# Fitting a helical minibinder to human Hikeshi

The binder covers a patch of human protein Hikeshi (HIKESHI) where strands meet loops. Nonpolar side chains gather around the target's N-terminus, bordered on one side by a loop with exposed backbone and on the other by an acidic turn.

Target sequence: MFGCLVAGRLVQTAAQQVAEDKFVFDLPDYESINHVVVFMLGTIPFPEGMGGSVYFSYPDSNGMPVWQLLGFVTNGKPSAIFKISGLKSGEGSQHPFGAMNIVRTPSVAQIGISVELLDSMAQQTPVGNAAVSSVDSFTQFTQKMLDNFYNFASSFAVSQAQMTPSPSEMFIPANVVLKWYENFQRRLAQNPLFW

Starting binder, 83 residues: SVEELAEEIRLALEYVQRIYERAKKLLEQGDVEKALRRLQLAYMWAKIALERAQELGLTELIEEAQELIQQIEELMEKIRESQ

Backbone model:
Amino acid sequence: MFGCLVAGRLVQTAAQQVAEDKFVFDLPDYESINHVVVFMLGTIPFPEGMGGSVYFSYPDSNGMPVWQLLGFVTNGKPSAIFKISGLKSGEGSQHPFGAMNIVRTPSVAQIGISVELLDSMAQQTPVGNAAVSSVDSFTQFTQKMLDNFYNFASSFAVSQAQMTPSPSEMFIPANVVLKWYENFQRRLAQNPLFW
Amino acid sequence: SVEELAEEIRLALEYVQRIYERAKKLLEQGDVEKALRRLQLAYMWAKIALERAQELGLTELIEEAQELIQQIEELMEKIRESQ
């Protein structure tokens, strides 16, 4: 169903269900995080007429959760990139997570996904500058995301010796990932909007 | 891989099971309207999970999804009969 990705970290694909229609990813050491990608994995979509409101929660100076509406994911827009670096001292938004007064571990933030009717989501206003909107900001974020993807994929590369015991498995040579990465960087530098 | 798709379906069915259990508790508390909304959500996701499991030929997950759908339908029918 849901995925959450931070540059330099493993992708999270198993959201904690905190209510029937509410799901959470933990973000330890959140102060080092500038951007978060929230996305649908693709096998299990939202039900028809529904989508996801995406929230960011961090502990305030008293350890109390502050929730902020980042934006939305839907079947029509199944992924979104959110800038959270400027939100770590902002004021809270109205939110549907009922346990907002629970004291949390001081270094752990959360991404919350609330499954809602599309009509209800249309009435909500995200906090300013959460979504990546400028071409320059998007290009810089995309470059960092590509670096992260290359490092992630390369961590799964196996030596030829490790591949020999399982000849029925298909493998991608690590240099293919590098070639794709270099080609994508070149295209992005030539036309930041080619995507 | 098929294993990753199966794990996503299994996780979705785990979520559906918890929604179903919460709906039963809401009915015990007399909150019929909230219970029915939860059952509708559970039903929609369970049907999607069944369709995906059928497309992949995942027999065990097909059976789990069918069992959940039957439980949800029975509980929704009981609610209709009591109104």

All structures and binding outcomes here are computed predictions, and none comes from an experiment.

Two binder helices face the target. On the first, E8 hydrogen bonds to the backbone of target M1, T43 and I44, while Y15 lies against target M1, Q17 and F23. On the second, W45 meets target M1, F23, P47 and V115. Each candidate is made from the best design so far, the incumbent, and compared with it.

## Along the target's proline loop and A14

For M44R, the model expects binding to fall. Binder position 44, on the second helix, rests against target P47 as either methionine or arginine. A charged group may suit the nonpolar proline ring less well in this setting, but the unchanged contact does not establish a cause. The starting design remains the incumbent.

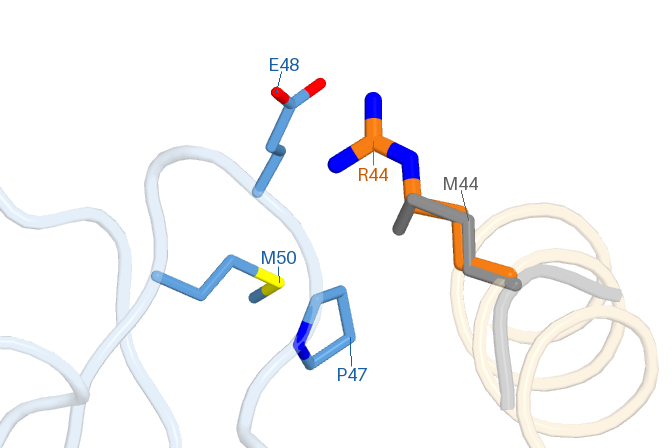
Binder M44R near target P47, E48 and M50, with the old side chain gray, the new one orange and target residues blue. Here and below, any dashes link polar atoms that lie close in one sampled model; the text follows the consensus of the predictions, so the two can differ.

With L11R/R52Q, the binder's predicted hold on the target is essentially unchanged. On the first helix, R11 touches target A14 as leucine does. On the second, Q52 stays against target T43 but gives up arginine's hydrogen bond to its backbone. New contacts elsewhere may compensate: binder E4 reaches target P173 and V176, and binder R18 hydrogen bonds to target Q17. Neither substitution is kept.

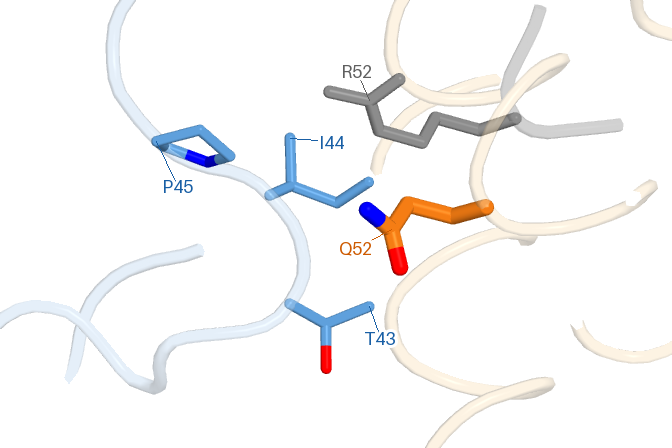
Binder R52Q beside target T43, I44 and P45.

Next comes M44K/E51L, and the predicted call is reduced binding. Lysine keeps the contact with target P47, while binder position 51 has no lasting contact in either form. The result resembles that of M44R, although an effect of E51L on the binder's own helix cannot be excluded. The incumbent stays.

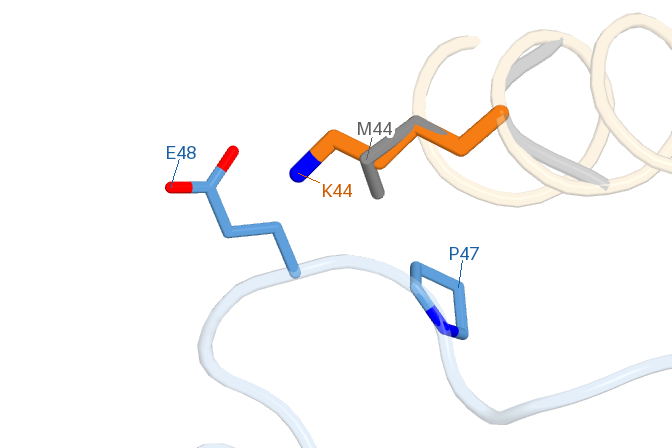
Binder M44K near target P47 and E48, with the old binder overlaid on the new pose.

The L11M/V16I/M44A candidate, modelled in complex with the target, is seemingly a stronger binder. M11 still touches target A14, I16 stays off the target as valine does, and even the small A44 reaches target P47. The contacts do not explain the gain, and no single substitution can take the credit. All three pass into the new incumbent.

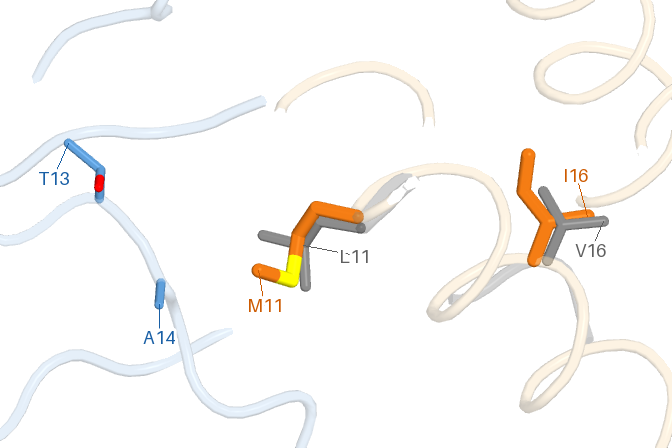
Binder L11M and V16I, shown with target T13 and A14.

## Around the target's N-terminus

With E8N/Y15Q/A44D, the binder's predicted affinity falls sharply. The model cannot place this candidate reliably, so only the old contacts offer clues. Asparagine is shorter than binder E8 and lacks the carboxylate that suits the target's exposed backbone. Glutamine removes the ring that binder Y15 lays against target M1 and F23, and aspartate would bring a charge next to target P47. Any of these could contribute, and all are discarded.

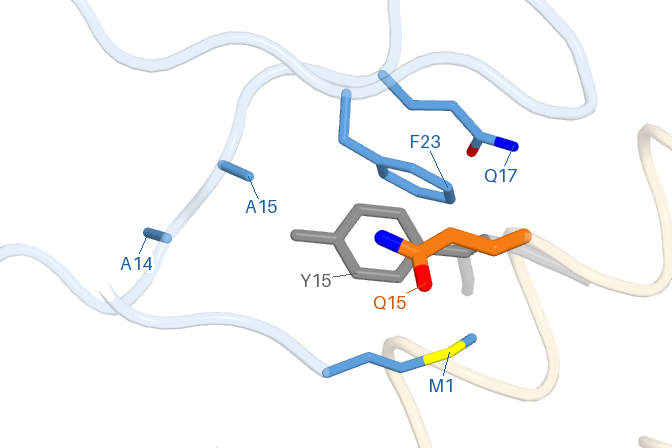
Binder Y15Q with target M1, A14, A15, Q17 and F23.

For E8H/R22H/A49I, the model expects binding to drop steeply. H8 touches target L41 and G42 and bonds to the G42 backbone, but glutamate's hydrogen bonds to target M1, T43 and I44 are gone. Binder I9 and A12 also lose touch with target T43 and I44, respectively. Binder positions 22 and 49 only graze the target before and after. The disrupted network around position 8 is thus the likeliest cause, though it is not tested alone. The incumbent stands.

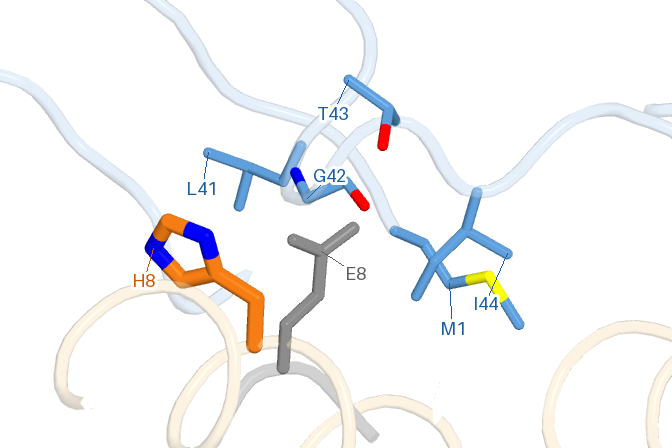
Binder E8H among target M1, L41, G42, T43 and I44.

## From target A14 to the acidic turn

With M11L/I16V/A44K, the modelled hold on the target loosens. Binder positions 11 and 44 keep their partners, target A14 and P47, and position 16 still has none. This candidate amounts to the starting design with lysine at 44, so it removes all the incumbent's substitutions at once. The contacts do not reveal which matters, and it is set aside.

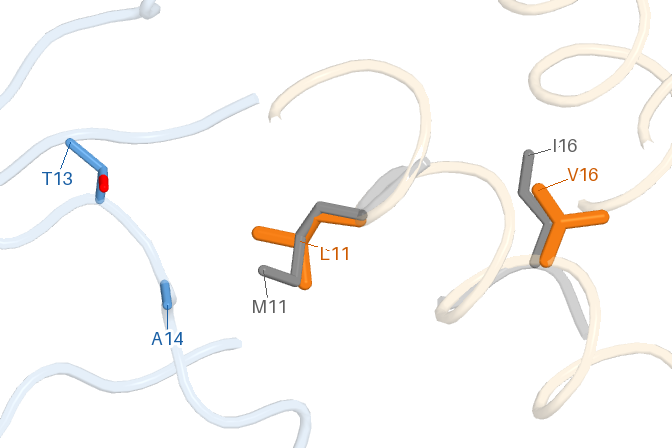
Binder M11L and I16V, shown with target T13 and A14.

Next comes M11R/I16V/R38A/A44I, and the predicted call is slightly enhanced binding. R11 keeps the contact with target A14 and adds a hydrogen bond to the backbone of target T13, showing how arginine can pack with its stem and bond with its tip. A38 still touches target E20 but forfeits the salt bridge, while binder I44 sits against target P47. Elsewhere, binder E8 gains packing against target M1 and I44, and binder Y15 loses a backbone hydrogen bond to target Q17. The small net gain belongs to the whole set, which becomes the incumbent.

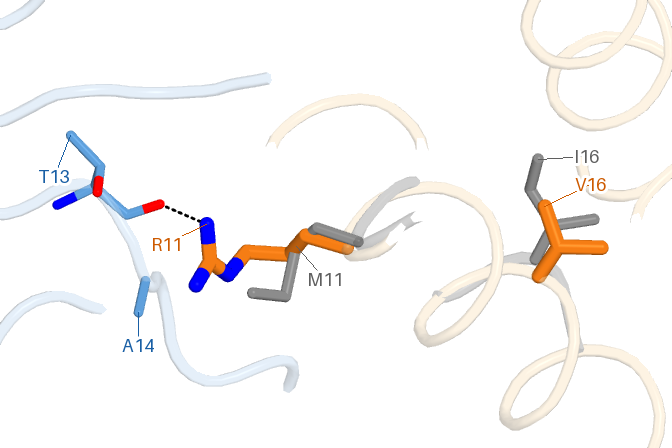
Binder M11R and I16V, shown with target T13 and A14.

Modelled on the target, the L26R candidate appears to bind more strongly. Leucine at this position, late in the first helix, makes no lasting target contact, whereas arginine reaches target E20 and forms a salt bridge. Binder R22 also settles against E20. This lone substitution earns the credit, plausibly because it gives the acidic turn a positive partner after the removal of binder R38. It is carried forward.

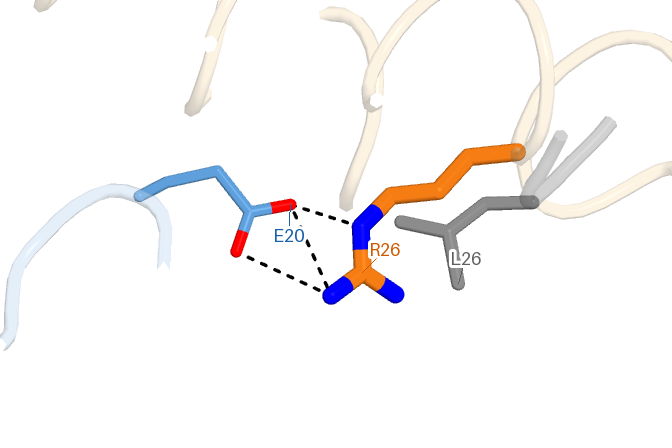
Binder L26R with target E20.

## Across target Q17 and F23

With Y15W/R26L/I44K, computed affinity falls by a wide margin. W15 covers the same target residues as tyrosine, M1, Q17 and F23, but loses the hydrogen bond to the backbone of target A15. L26 gives up the salt bridge to target E20, and K44 keeps the contact with target P47. Binder E8 also loses its bonds to the backbone of target M1 and I44, suggesting that the larger ring may displace the first helix. The incumbent is retained.

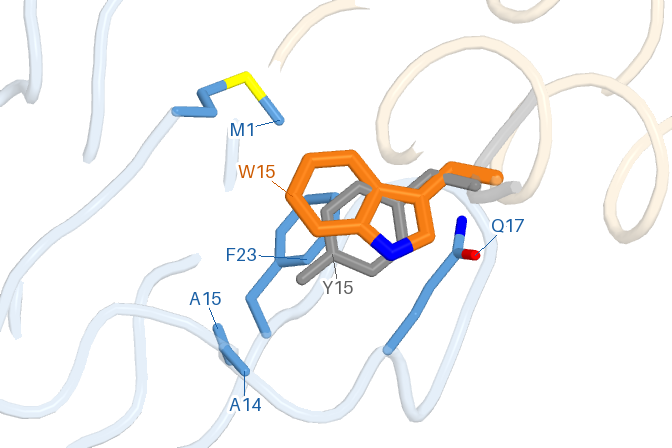
Binder Y15W with target M1, A14, A15, Q17 and F23.

For R18L/R22W, the model expects binding to fall a long way. On the first helix, L18 retains the contact with target Q17 and adds F23. W22 lies against target Q17, A19 and E20, but lacks arginine's hydrogen bond to the backbone of target V18. Further along, binder E8 loses hydrogen bonds to target M1 and T43. The added nonpolar contact apparently fails to repay the lost polar bonds, and the pair is dropped.

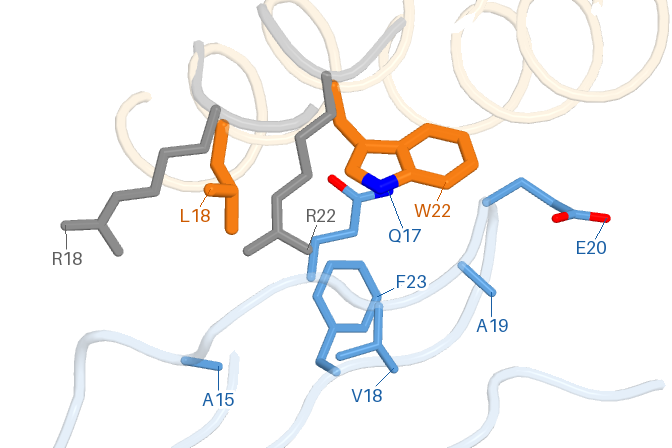
Binder R18L and R22W near target Q17, V18, A19, E20 and F23, with the old binder overlaid on the new pose.

## Beside target T43 and I44

With R26L/I44K/R52Q, the predicted hold tightens slightly. Q52 exchanges the hydrogen bond to the target T43 backbone for packing that spans target T43 and I44. The salt bridge from binder position 26 disappears, K44 stays on target P47, and binder L41 shifts from target P47 to M50. These exchanges do not clearly explain the gain, but the candidate becomes the incumbent.

Lysine at binder position 44 is therefore acceptable in some combinations. Because R26L/I44K also accompanies Y15W above, the comparison points toward tryptophan as the main source of that large loss.

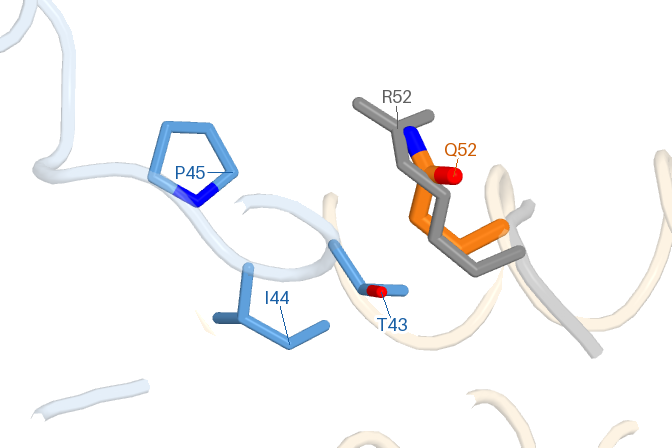
Binder R52Q beside target T43, I44 and P45.

Next comes K47R/Q52R, and the predicted call is no appreciable change in binding. Binder position 47 makes no lasting target contact with either side chain. R52 recovers the bond to the target T43 backbone and gives up packing against target I44, which looks like a roughly even trade. The incumbent keeps K47 and Q52.

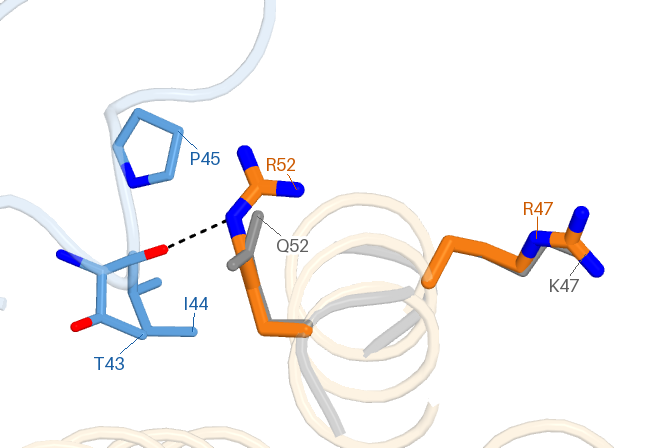
Binder Q52R and K47R, shown with target T43, I44 and P45.

The A12G/Q52R candidate, in its modelled complex, seems a slightly weaker binder. R52 makes the same trade as before. On the first helix, the methyl group of A12 fits against target M1 and I44, which glycine hardly reaches. Since Q52R appears harmless alongside K47R, A12G is the likelier cause, through lost packing or glycine's poor helix propensity. Neither substitution is adopted.

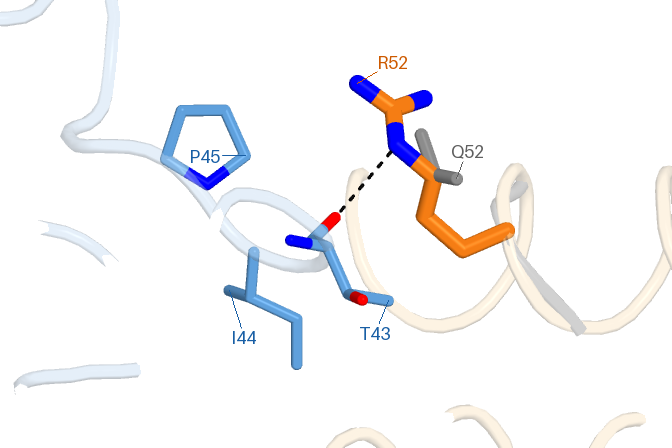
Binder Q52R beside target T43, I44 and P45.

## Against target E20, D21 and M50

With I19Y, predicted affinity falls steeply. In the incumbent, this first-helix isoleucine rests against target E20. With tyrosine, the model finds no dependable arrangement of the complex. The long, rigid ring may not fit the space that isoleucine fills, so I19 stays.

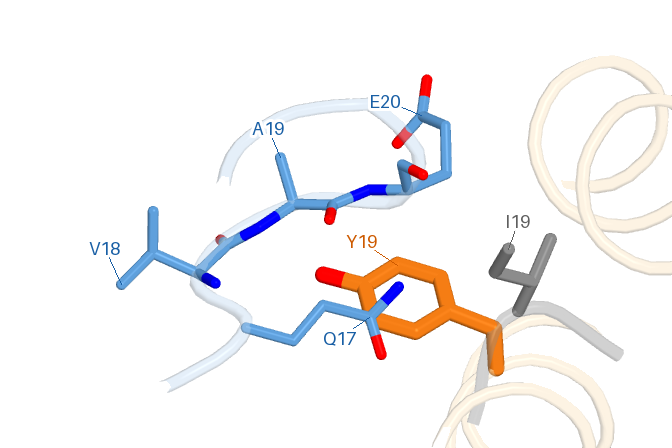
Binder I19Y with target Q17, V18, A19 and E20.

For L41K, the model expects binding to fall sharply. Binder L41, on the second helix, nestles against target D21 and M50. Lysine might seem a natural partner for the aspartate, yet the candidate cannot be placed with confidence. A reasonable inference is that this site needs nonpolar packing and accommodates a charge poorly. Leucine is retained.

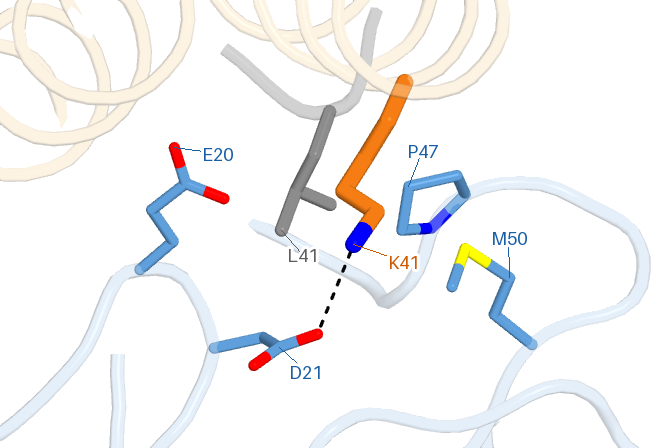
Binder L41K with target E20, D21, P47 and M50.

## The interface as a whole

The best design is the incumbent produced by R26L/I44K/R52Q. It differs from the start by L11R/R38A/M44K/R52Q, has a confidently modelled interface and is predicted to bind far better.

Final binder: SVEELAEEIRRALEYVQRIYERAKKLLEQGDVEKALRALQLAYKWAKIALEQAQELGLTELIEEAQELIQQIEELMEKIRESQ

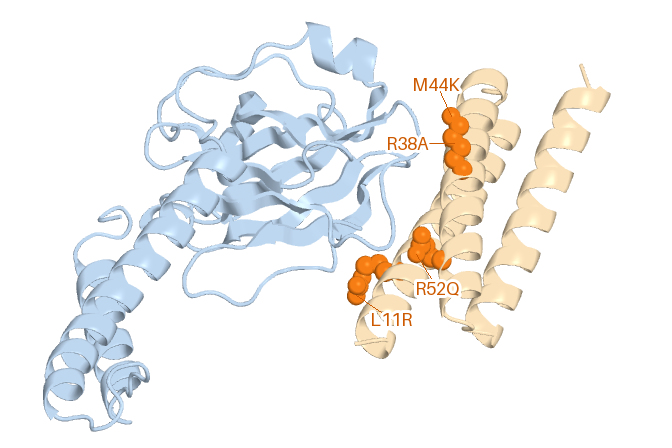
The whole final complex, with the target pale blue, the binder pale orange and side chains that differ from the start as orange spheres.

The predictions favor a binder that combines close nonpolar packing with hydrogen bonds to Hikeshi's backbone. On the first helix, that means glutamate at 8, alanine at 12, tyrosine at 15 and a compact branched side chain at 19, although only position 19 is tested alone. On the second, it means leucine at 41. Binder W45 and I48 also pack against the target in both the starting and final designs, but no substitution probes them.

The margins allow more choice. Binder position 11 accepts arginine, which can bond to the target backbone, and position 52 takes glutamine or arginine. The preference at binder position 44 depends on the accompanying substitutions. A salt bridge to target E20 can improve predicted binding, yet the best design does without one.

The predictions argue against a bulky ring at binder position 19, lysine at 41, and replacing both R18 and R22 with nonpolar residues. Less directly, they disfavor glycine at 12, tryptophan at 15 and changes that pull binder E8 away from the target backbone.